# Side-chain swaps in a minibinder against a Streptomycetaceae haemophore

Target, a haemophore haem-binding domain-containing protein (possibly a single domain of it): MAPRASVRTAVVRRRRRTLLAGLALTAVLTGTTTGTALADSSPAPAPTGDGSTALCKRVPRIEKRIDRALTRLDAGAGTRGSVARLQARVDNAKQAGHDAVATYLQDRLDFRKKLPATLRQRKQDLADVRTWCKDNGITVGKG

Starting minibinder, 74 residues: QFSPGMTFRELYEYAARTLPPENLDMFEELFFDDDDEATARMAASFIAAAESGDDDLIDEAMDEALQFFLRMNQ

Modelled complex:
Amino acid sequence: MAPRASVRTAVVRRRRRTLLAGLALTAVLTGTTTGTALADSSPAPAPTGDGSTALCKRVPRIEKRIDRALTRLDAGAGTRGSVARLQARVDNAKQAGHDAVATYLQDRLDFRKKLPATLRQRKQDLADVRTWCKDNGITVGKG
Amino acid sequence: QFSPGMTFRELYEYAARTLPPENLDMFEELFFDDDDEATARMAASFIAAAESGDDDLIDEAMDEALQFFLRMNQ
């Protein structure tokens, strides 16, 4: 795969008729998420409770994961995985006139832009769980 | 190079030996020392994407890992 050197190209690519029927990638991810239920290990005994003791132990680890994800998502365009970097990819596709690619990347950008708010809400929910754990004398993990 | 049955610690050691620094930094931010088997499967998927060297696959693997994490906690 040739590196994309900054070639001064006078040739403007107006249209690429390469229709990427890559819609399957998103559908495959959804199917993979459904397959997560199939990836459930061998059948386990019925749960003996709501799992709250295990959850209380995991809260700090989940909070730390959320914090790391938010830091990366909110970083600048120089950081792989940030919203800003994906925005730049969308902009580049639009400027090149690669409309199908731009649409695909825009859909991914729209999804990634919603992740910070969802993660922040989840962190708030975990803060409530942490309070409940303490109020009920259940050990909160250390991380 | 690696197998789907590896523990998270084994996957981390593999990633530390094989991924370029930028991809390892991303791995460490997405996945920390976690004993969860589902997390290990996501880590393996990310490593496979990272080994491809394809920025698009890595980007998609990141989104999948985050979305999977959110769905597991609903």
């Amino acid at each position: 795969m040739a590196p994309r050197a900054s070639v001064r190209t006078a040739v403007v690519r107006r249209r690429r008729r390469t229709l990427l029927a890559g819609l399957a990638l998103t559908a495959v991810l959804t199917g993979t998420t459904t397959g997560t239920a199939l990836a459930d290990s061998s059948p386990a005994p019925a749960p003996t409770g709501d799992g709250s003791t295990a959850l209380c132990k995991r809260v700090p680890r989940i909070e730390k994961r959320i914090d790391r994800a938010l830091t990366r998502l909110d970083a600048g365009a120089g950081t792989r995985g940030s919203v800003a970097r994906l925005q730049a990819r969308v902009d580049n596709a639009k400027q090149a006139g690669h409309d199908a690619v731009a649409t695909y990347l825009q859909d991914r950008l729209d999804f990634r832009k919603k992740l910070p708010a969802t993660l922040r809400q989840r962190k708030q929910d975990l803060a409530d769980v942490r309070t409940w754990c303490k109020d009920n004398g259940i050990t909160v993990g250390k991380g | 190079q690696f197998s789907p049955g590896m523990t998270f610690r084994e996957l981390y050691e593999y990633a530390a030996r094989t991924l370029p620094p930028e991809n390892l930094d991303m791995f460490e931010e997405l996945f920390f020392d976690d004993d969860d088997e589902a997390t290990a499967r996501m880590a393996a998927s990310f490593i496979a994407a990272a080994e491809s060297g394809d920025d698009d696959l890595i980007d998609e693997a990141m989104d999948e890992a985050l979305q999977f994490f959110l769905r597991m906690n609903q």

The target site is mostly helical and rich in arginine, including Arg65, Arg68, Arg72, Arg108, Arg112 and Arg122, with Arg80 on a loop. Among these positive charges lie the target's hydrophobic Ile62, Ile66, Phe111, Leu115 and Leu119. The binder meets this surface with helix 2, the loop that follows it, and helix 4.

All structures and effects on binding described here are computed predictions, not laboratory measurements.

## Round 1: p.Glu29Trp + p.Glu60Trp

For p.Glu29Trp + p.Glu60Trp, the predicted call is worse binding. In the starting design, Glu29 on helix 2 forms a salt bridge with target Arg72, while Glu60 on helix 4 hydrogen-bonds to target Tyr104 and rests against target Arg108. With tryptophans there, the binder cannot be placed reliably. Lost charge or added bulk could be responsible, at either position.

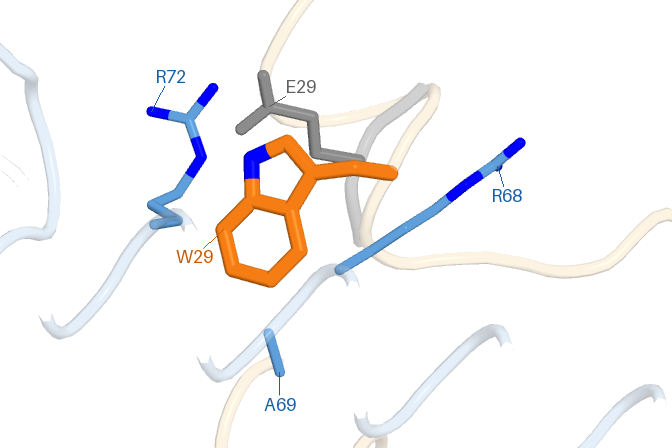
The p.Glu29Trp swap, overlaid on the earlier pose, with the old side chain gray, the new one orange, and target Arg68, Ala69 and Arg72 blue. The close-ups each come from a single predicted structure, whose polar contacts are dashed; some don't hold up in repeat predictions, and the text doesn't count them.

## Round 2: p.Glu29Asp + p.Leu70Asp

Following p.Glu29Asp + p.Leu70Asp, the complex shows roughly unchanged predicted binding. The binder's shorter Asp29 still reaches target Arg72. On helix 4, position 70 gives up packing against target Thr118 and Leu119 and forms a salt bridge with target Arg122. The new charge pair may offset the lost packing. Neither swap is kept.

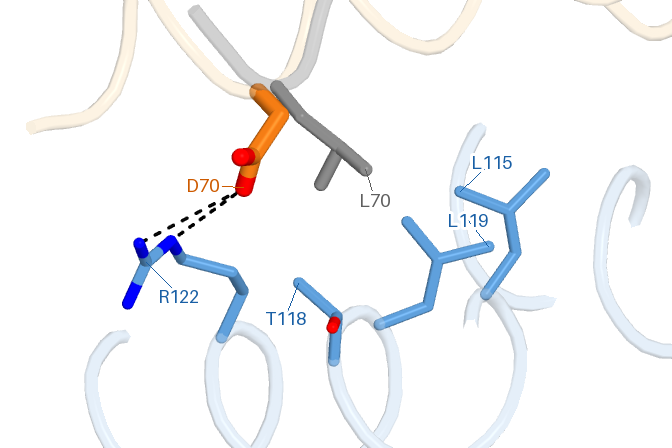
The p.Leu70Asp swap beside target Leu115, Thr118, Leu119 and Arg122.

## Round 3: p.Glu29Arg

The p.Glu29Arg variant, modelled with the target, is seemingly a weaker binder. The acid that pairs with target Arg72 becomes a positive side chain, and no dependable binding arrangement emerges. Repulsion from the target's arginines is a likely cause. Because the swap stands alone, it shows that position 29 itself matters.

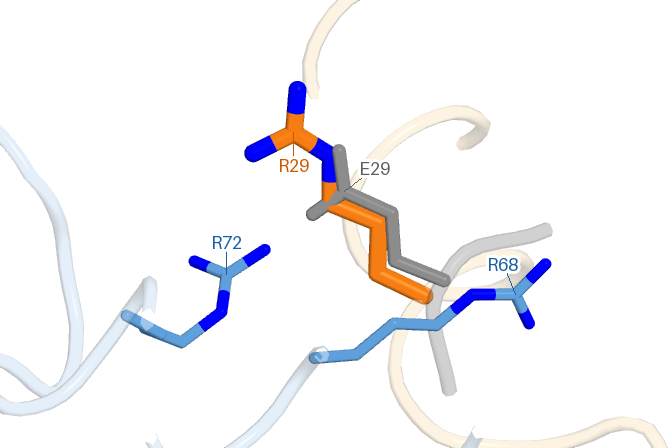
The p.Glu29Arg swap beside target Arg68 and Arg72.

## Round 4: p.Gln67Asp + p.Leu70Trp

With p.Gln67Asp + p.Leu70Trp, predicted binding is essentially unaffected. On helix 4, Asp67 retains glutamine's contact with target Phe111 and adds salt bridges to target Arg108 and Arg112. The binder's Trp70 spreads across a broad patch that includes target Ile66, Leu115 and Leu119.

However, the binder shifts, losing links such as Asn23 to target Arg80 and Asp34 to target Arg65. Local gains appear to be paid for elsewhere, and the pair is dropped.

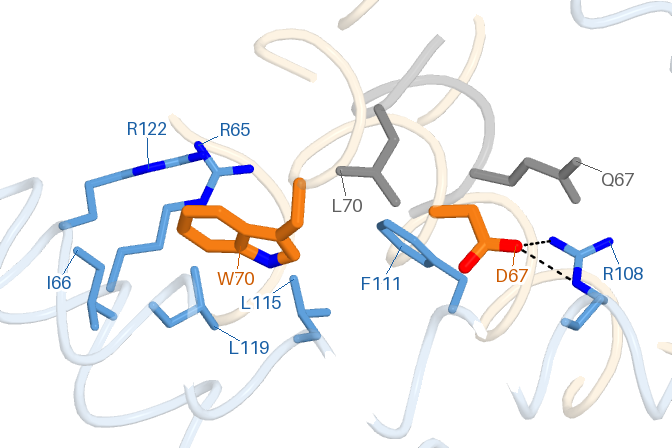
The p.Gln67Asp + p.Leu70Trp swaps, with the old binder overlaid on the new pose, among target Arg65, Ile66, Arg108, Phe111, Leu115, Leu119 and Arg122.

## Round 5: p.Asp25Val

The p.Asp25Val variant is predicted to bind about as tightly as the best design so far. In this pose, Asp25 on helix 2 only grazes target Arg72, and valine does the same, so the acid seems to have little to lose. The binder's loop gives up contacts with target Lys64 and Arg65 at no evident cost. Asp25 stays.

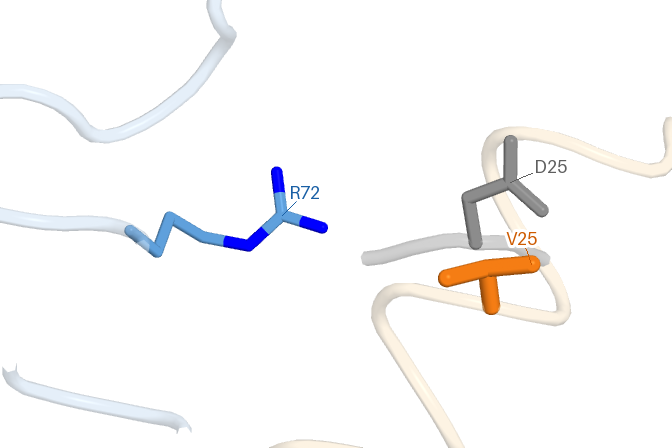
The p.Asp25Val swap near target Arg72.

## Round 6: p.Glu22Lys + p.Glu29Pro

What p.Glu22Lys + p.Glu29Pro does, basically, is reduce predicted binding. The swaps remove the helix 2 acids that pair with target Arg80 and Arg72, respectively, and the binder's placement becomes uncertain. Lysine reverses a charge, while proline lacks the backbone hydrogen-bond donor that a helix relies on. Either could do the damage.

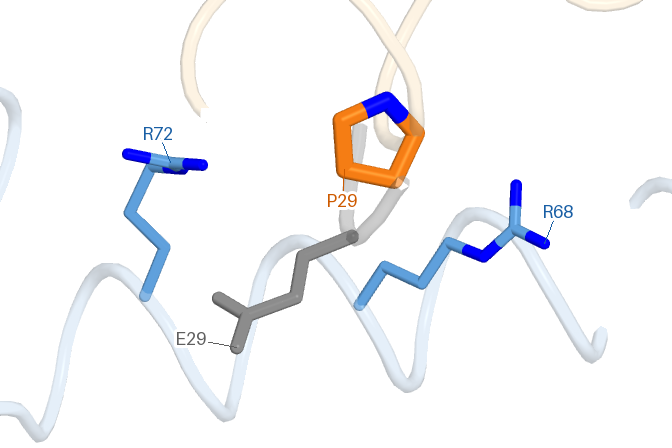
The p.Glu29Pro swap beside target Arg68 and Arg72.

## Round 7: p.Met26Trp

For p.Met26Trp, the computed call is worse binding. Met26 on helix 2 lies against target Arg72 and Arg80, whereas the tryptophan variant finds no convincing fit. Flexible methionine can follow the hydrocarbon stems of arginines, and a large, rigid ring may not suit the same space.

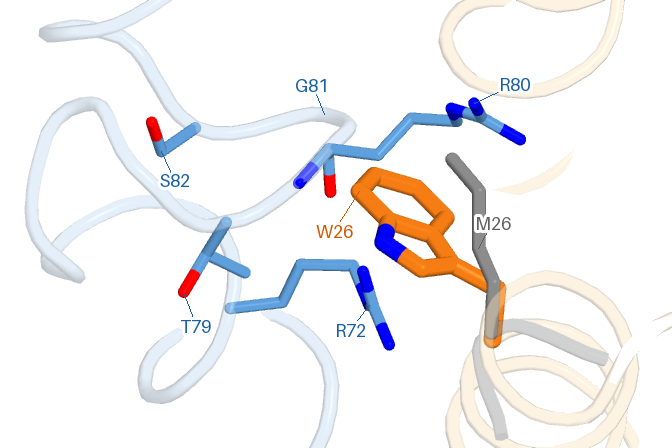
The p.Met26Trp swap, overlaid on the earlier pose, near target Arg72, Thr79, Arg80, Gly81 and Ser82.

## Round 8: p.Asp55Glu + p.Leu70Asn

Following p.Asp55Glu + p.Leu70Asn, the complex shows impaired predicted binding. These positions sit near opposite ends of helix 4, where Asp55 pairs with target Arg80 and Leu70 touches target Thr118 and Leu119. The variant has no well-defined docking position.

Asparagine may sacrifice leucine's packing without offering aspartate's charge or tryptophan's surface, but the longer acid at position 55 could also be responsible.

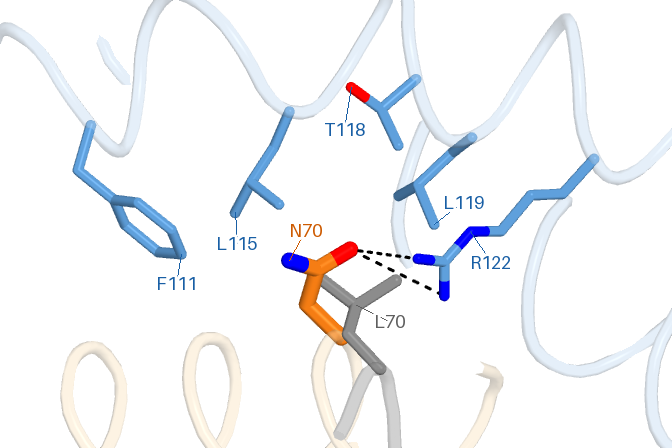
The p.Leu70Asn swap among target Phe111, Leu115, Thr118, Leu119 and Arg122.

## Round 9: p.Leu66Tyr

The p.Leu66Tyr variant, modelled with the target, seems no different as a binder. On helix 4, tyrosine contacts target Leu73 and Leu115 just as leucine does. The binder repositions, gaining contacts such as Glu29 with target Ala69 and losing others, such as Phe69 with target Arg65. These appear to balance, and the starting sequence remains the best design so far.

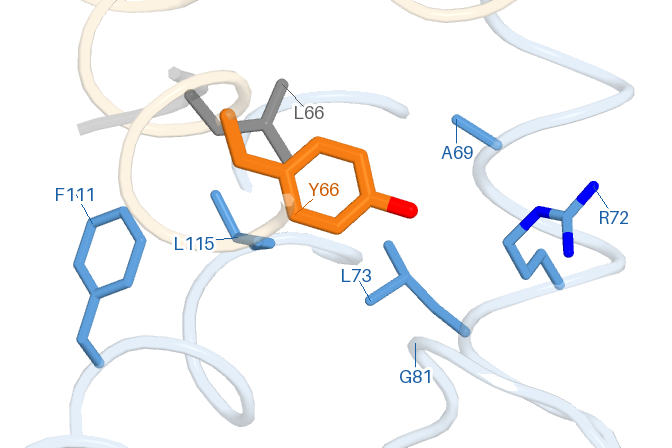
The p.Leu66Tyr swap, with the old binder overlaid on the new pose, among target Ala69, Arg72, Leu73, Gly81, Phe111 and Leu115.

## Round 10: p.Asp35Glu

As for p.Asp35Glu, computed binding is about the same. The pose moves, but neither acid at this binder loop position makes a persistent contact with the target. An unchanged charge with no partner plausibly has little effect, and the swap is set aside.

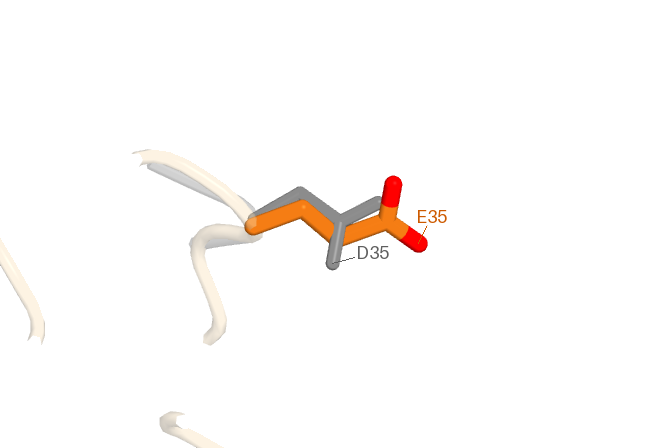
The p.Asp35Glu swap, with the old binder overlaid on the new pose and no target residue near enough to draw.

## Round 11: p.Glu64Asp + p.Leu66Phe

The p.Glu64Asp + p.Leu66Phe variant is predicted to bind far more tightly than the best design so far. On helix 4, Phe66 keeps leucine's contact with target Leu115 and exchanges target Leu73 for Phe111, bringing aromatic side chains together. Binder position 64 has no lasting target contact before or after.

The binder also resettles. Its Glu22 gains a salt bridge to target Arg72, and its Asp25 gains a salt bridge and a backbone hydrogen bond with target Arg68, although its Phe32 and Phe69 lose some packing. The aromatic contact is an attractive explanation, but neither swap is tested alone, so the credit belongs to the pair. Both are carried forward.

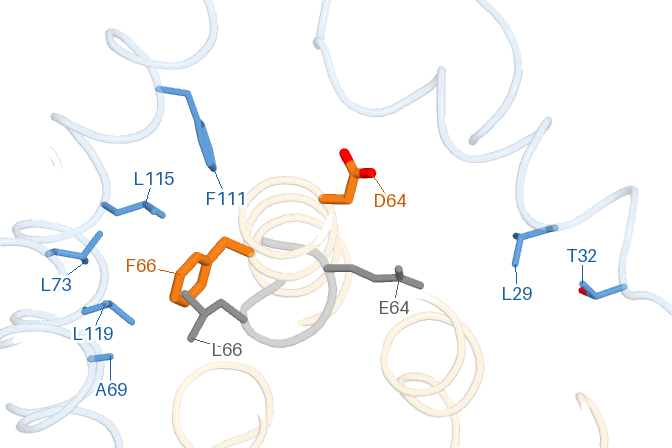
The p.Glu64Asp + p.Leu66Phe swaps with target Leu29, Thr32, Ala69, Leu73, Phe111, Leu115 and Leu119.

## Round 12: p.Gln67Glu

What p.Gln67Glu does is lower the expected affinity. Binder position 67 stays against target Phe111 and gains a salt bridge to target Arg108. As the binder moves, its Asp59 gains salt bridges too, but its Glu22, Asn23 and Asp25 lose polar links to target Arg72, Arg80 and Arg68, respectively. Extra charge pairs on helix 4 apparently fail to repay the losses on helix 2. Gln67 stays.

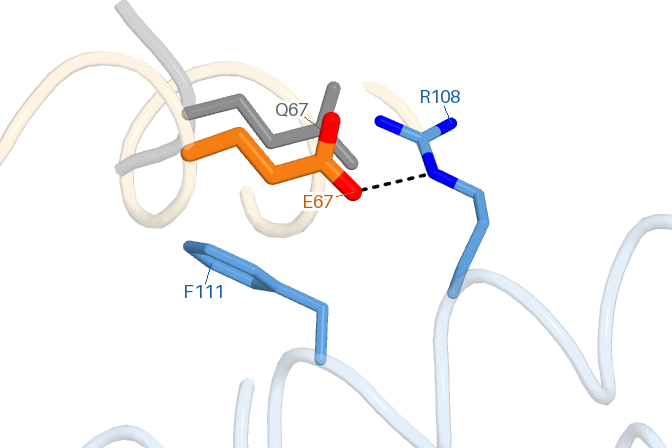
The p.Gln67Glu swap, with the old binder overlaid on the new pose, beside target Arg108 and Phe111.

## Round 13: p.Glu60Gln

For p.Glu60Gln, the predicted call is better binding. The neutral amide preserves the hydrogen bond to target Tyr104 but no longer leans on target Arg108. The pose adjusts, bringing binder Phe69 against target Leu119.

With Asp56, Asp59 and Asp63 nearby on helix 4, removing a charge may ease repulsion within the binder, though the contacts alone do not establish this. The swap joins the best design so far.

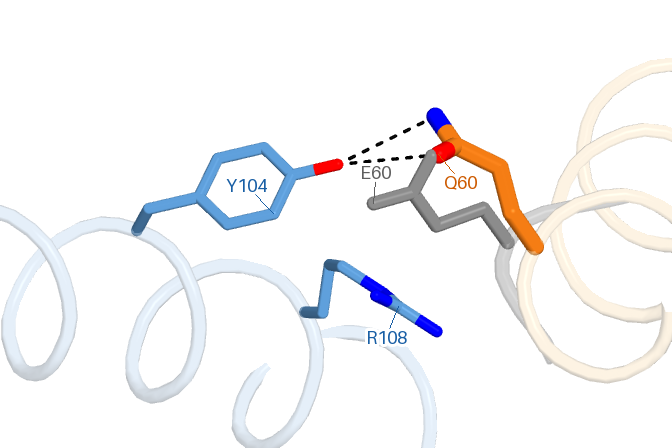
The p.Glu60Gln swap beside target Tyr104 and Arg108.

## Round 14: p.Asp25Val

Following p.Asp25Val on the updated design, the complex shows severely impaired predicted binding. Binder Asp25 now holds target Arg68 through a salt bridge and a backbone hydrogen bond, whereas valine merely brushes target Arg72. The binder shifts, and its Glu28 also loses salt bridges to target Arg65 and Arg68.

The same swap is neutral in round 5, probably because the acid has no partner in that pose. Tolerance at a position needs rechecking once a binder moves.

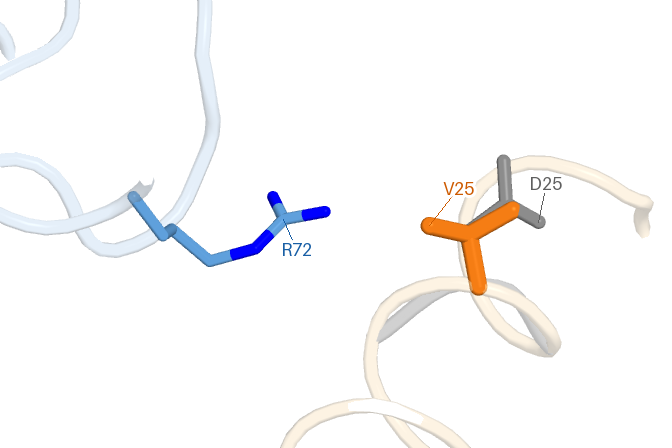
The p.Asp25Val swap, with the old binder overlaid on the new pose, near target Arg72.

## Round 15: p.Glu29Asp

The p.Glu29Asp variant, modelled with the target, is seemingly a much weaker binder. Aspartate retains the salt bridges to target Arg68 and Arg72, but trades packing against target Ala69 for Arg72. In the altered pose, binder Asp25 lets go of target Arg68.

The shorter side chain may keep its partners only by pulling helix 2 out of position. Its apparent tolerance in round 2 comes in an earlier design and alongside another swap. Glu29 stays.

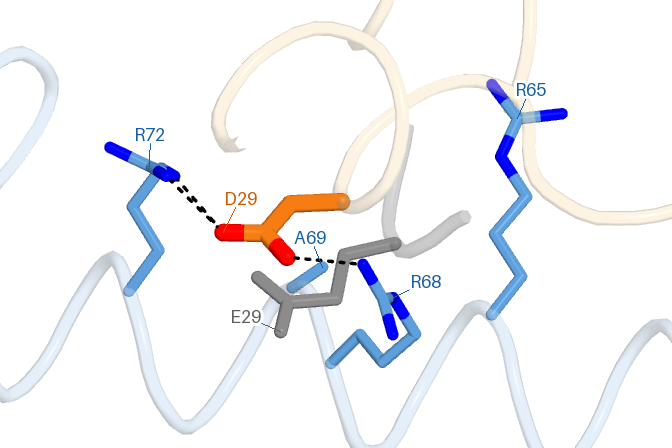
The p.Glu29Asp swap among target Arg65, Arg68, Ala69 and Arg72.

## Round 16: p.Leu30Ala + p.Ala48Arg

With p.Leu30Ala + p.Ala48Arg, predicted binding is largely unaffected. Neither position 30 on helix 2 nor position 48 on helix 3 consistently touches the target, before or after, which probably explains the tolerance. A shift in pose exchanges some contacts, mainly around target Arg80. Neither swap is kept.

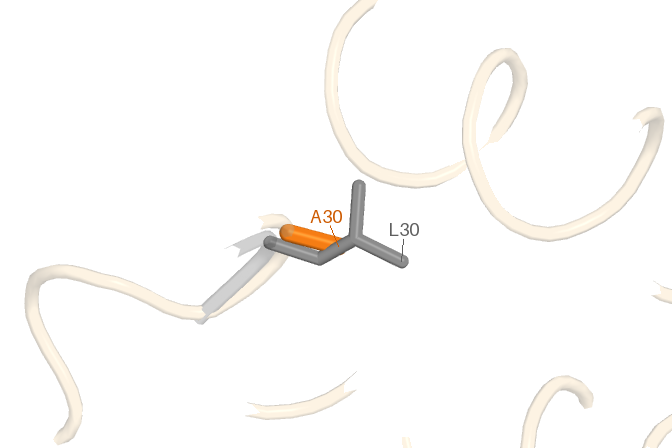
The p.Leu30Ala swap, with the old binder overlaid on the new pose and no target residue within drawing range.

## Round 17: p.Phe32Ile

The p.Phe32Ile variant is expected to bind far less tightly than the best design so far. From the binder's loop, Phe32 reaches target Ile62, Arg65, Ile66 and Leu119. Isoleucine touches only target Arg65 and Arg68, and as the pose changes, binder Asp25 loses its hold on target Arg68. Hydrophobicity alone seems insufficient without the ring's reach and breadth. Phe32 stays.

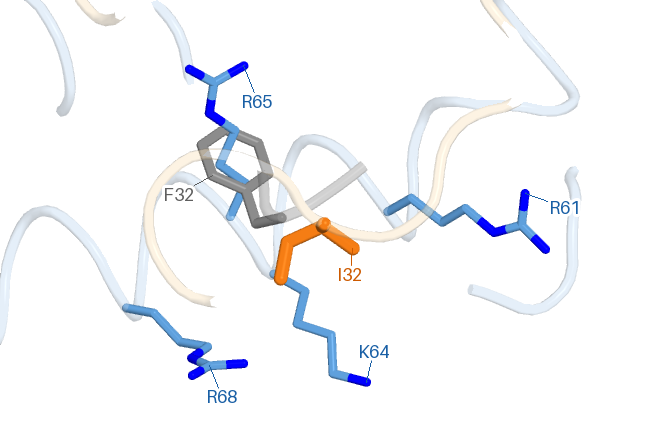
The p.Phe32Ile swap, with the old binder overlaid on the new pose, near target Arg61, Lys64, Arg65 and Arg68.

## Round 18: p.Met26Arg + p.Ala38Arg

What p.Met26Arg + p.Ala38Arg does, basically, is sharply reduce predicted binding. Binder Met26 nestles against target Arg72 and Arg80, while Ala38 on helix 3 has no regular target partner. The variant cannot be docked with any certainty. Repulsion at position 26 is plausible, but the swaps are not separated, and both are dropped.

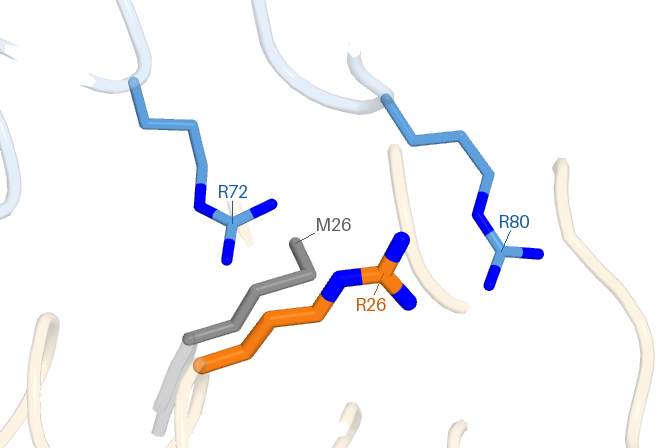
The p.Met26Arg swap beside target Arg72 and Arg80.

## The resulting design

The overall best is the round 13 design, carrying p.Glu60Gln + p.Glu64Asp + p.Leu66Phe. It is predicted to bind far better than the start, and its interface is modelled with confidence.

Final sequence: QFSPGMTFRELYEYAARTLPPENLDMFEELFFDDDDEATARMAASFIAAAESGDDDLIDQAMDDAFQFFLRMNQ

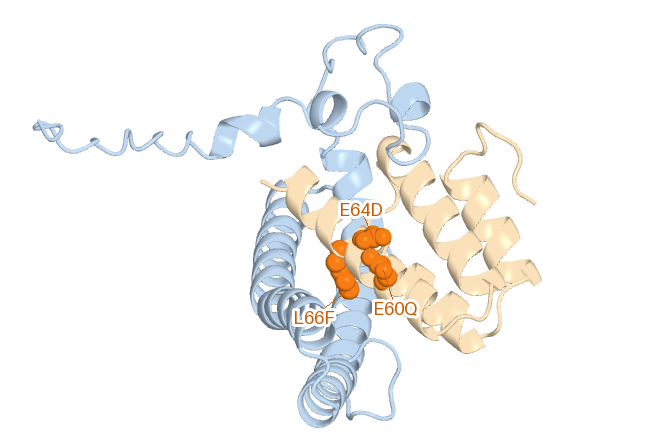
The whole final complex, with the target pale blue, the binder pale orange, and side chains that differ from the start as orange spheres.

## What this target wants from a binder

The predictions favor well-placed acids facing the target's arginines. On helix 2, Asp25 and the longer Glu29 have the clearest support, together engaging target Arg68 and Arg72, with Glu22 and Glu28 alongside. The binder's loop aspartates at 33 to 35 meet target Arg58 and Arg61. Its Asp55, Asp56, Asp59 and Asp63 cover target Arg80, Arg89, Arg108 and Arg112, though support for these rests mainly on modelled contacts.

Between the charges, the predictions favor flexible Met26, aromatic Phe32 against target Ile62, Ile66 and Leu119, and neutral glutamines at 60 and 67. They also favor binder Phe66 against target Phe111 and Leu115, tested only together with Asp64. Binder Phe69 and Leu70 extend that hydrophobic face.

They disfavor a positive charge or shorter acid at 29, tryptophan at 26, isoleucine at 32, and valine at 25 once the acid there is engaged. Other positive charges on the binding face of helix 2 are suspect as well. Even on this arginine-rich surface, an added salt bridge can accompany weaker predicted binding, so each swap is best judged across the whole interface.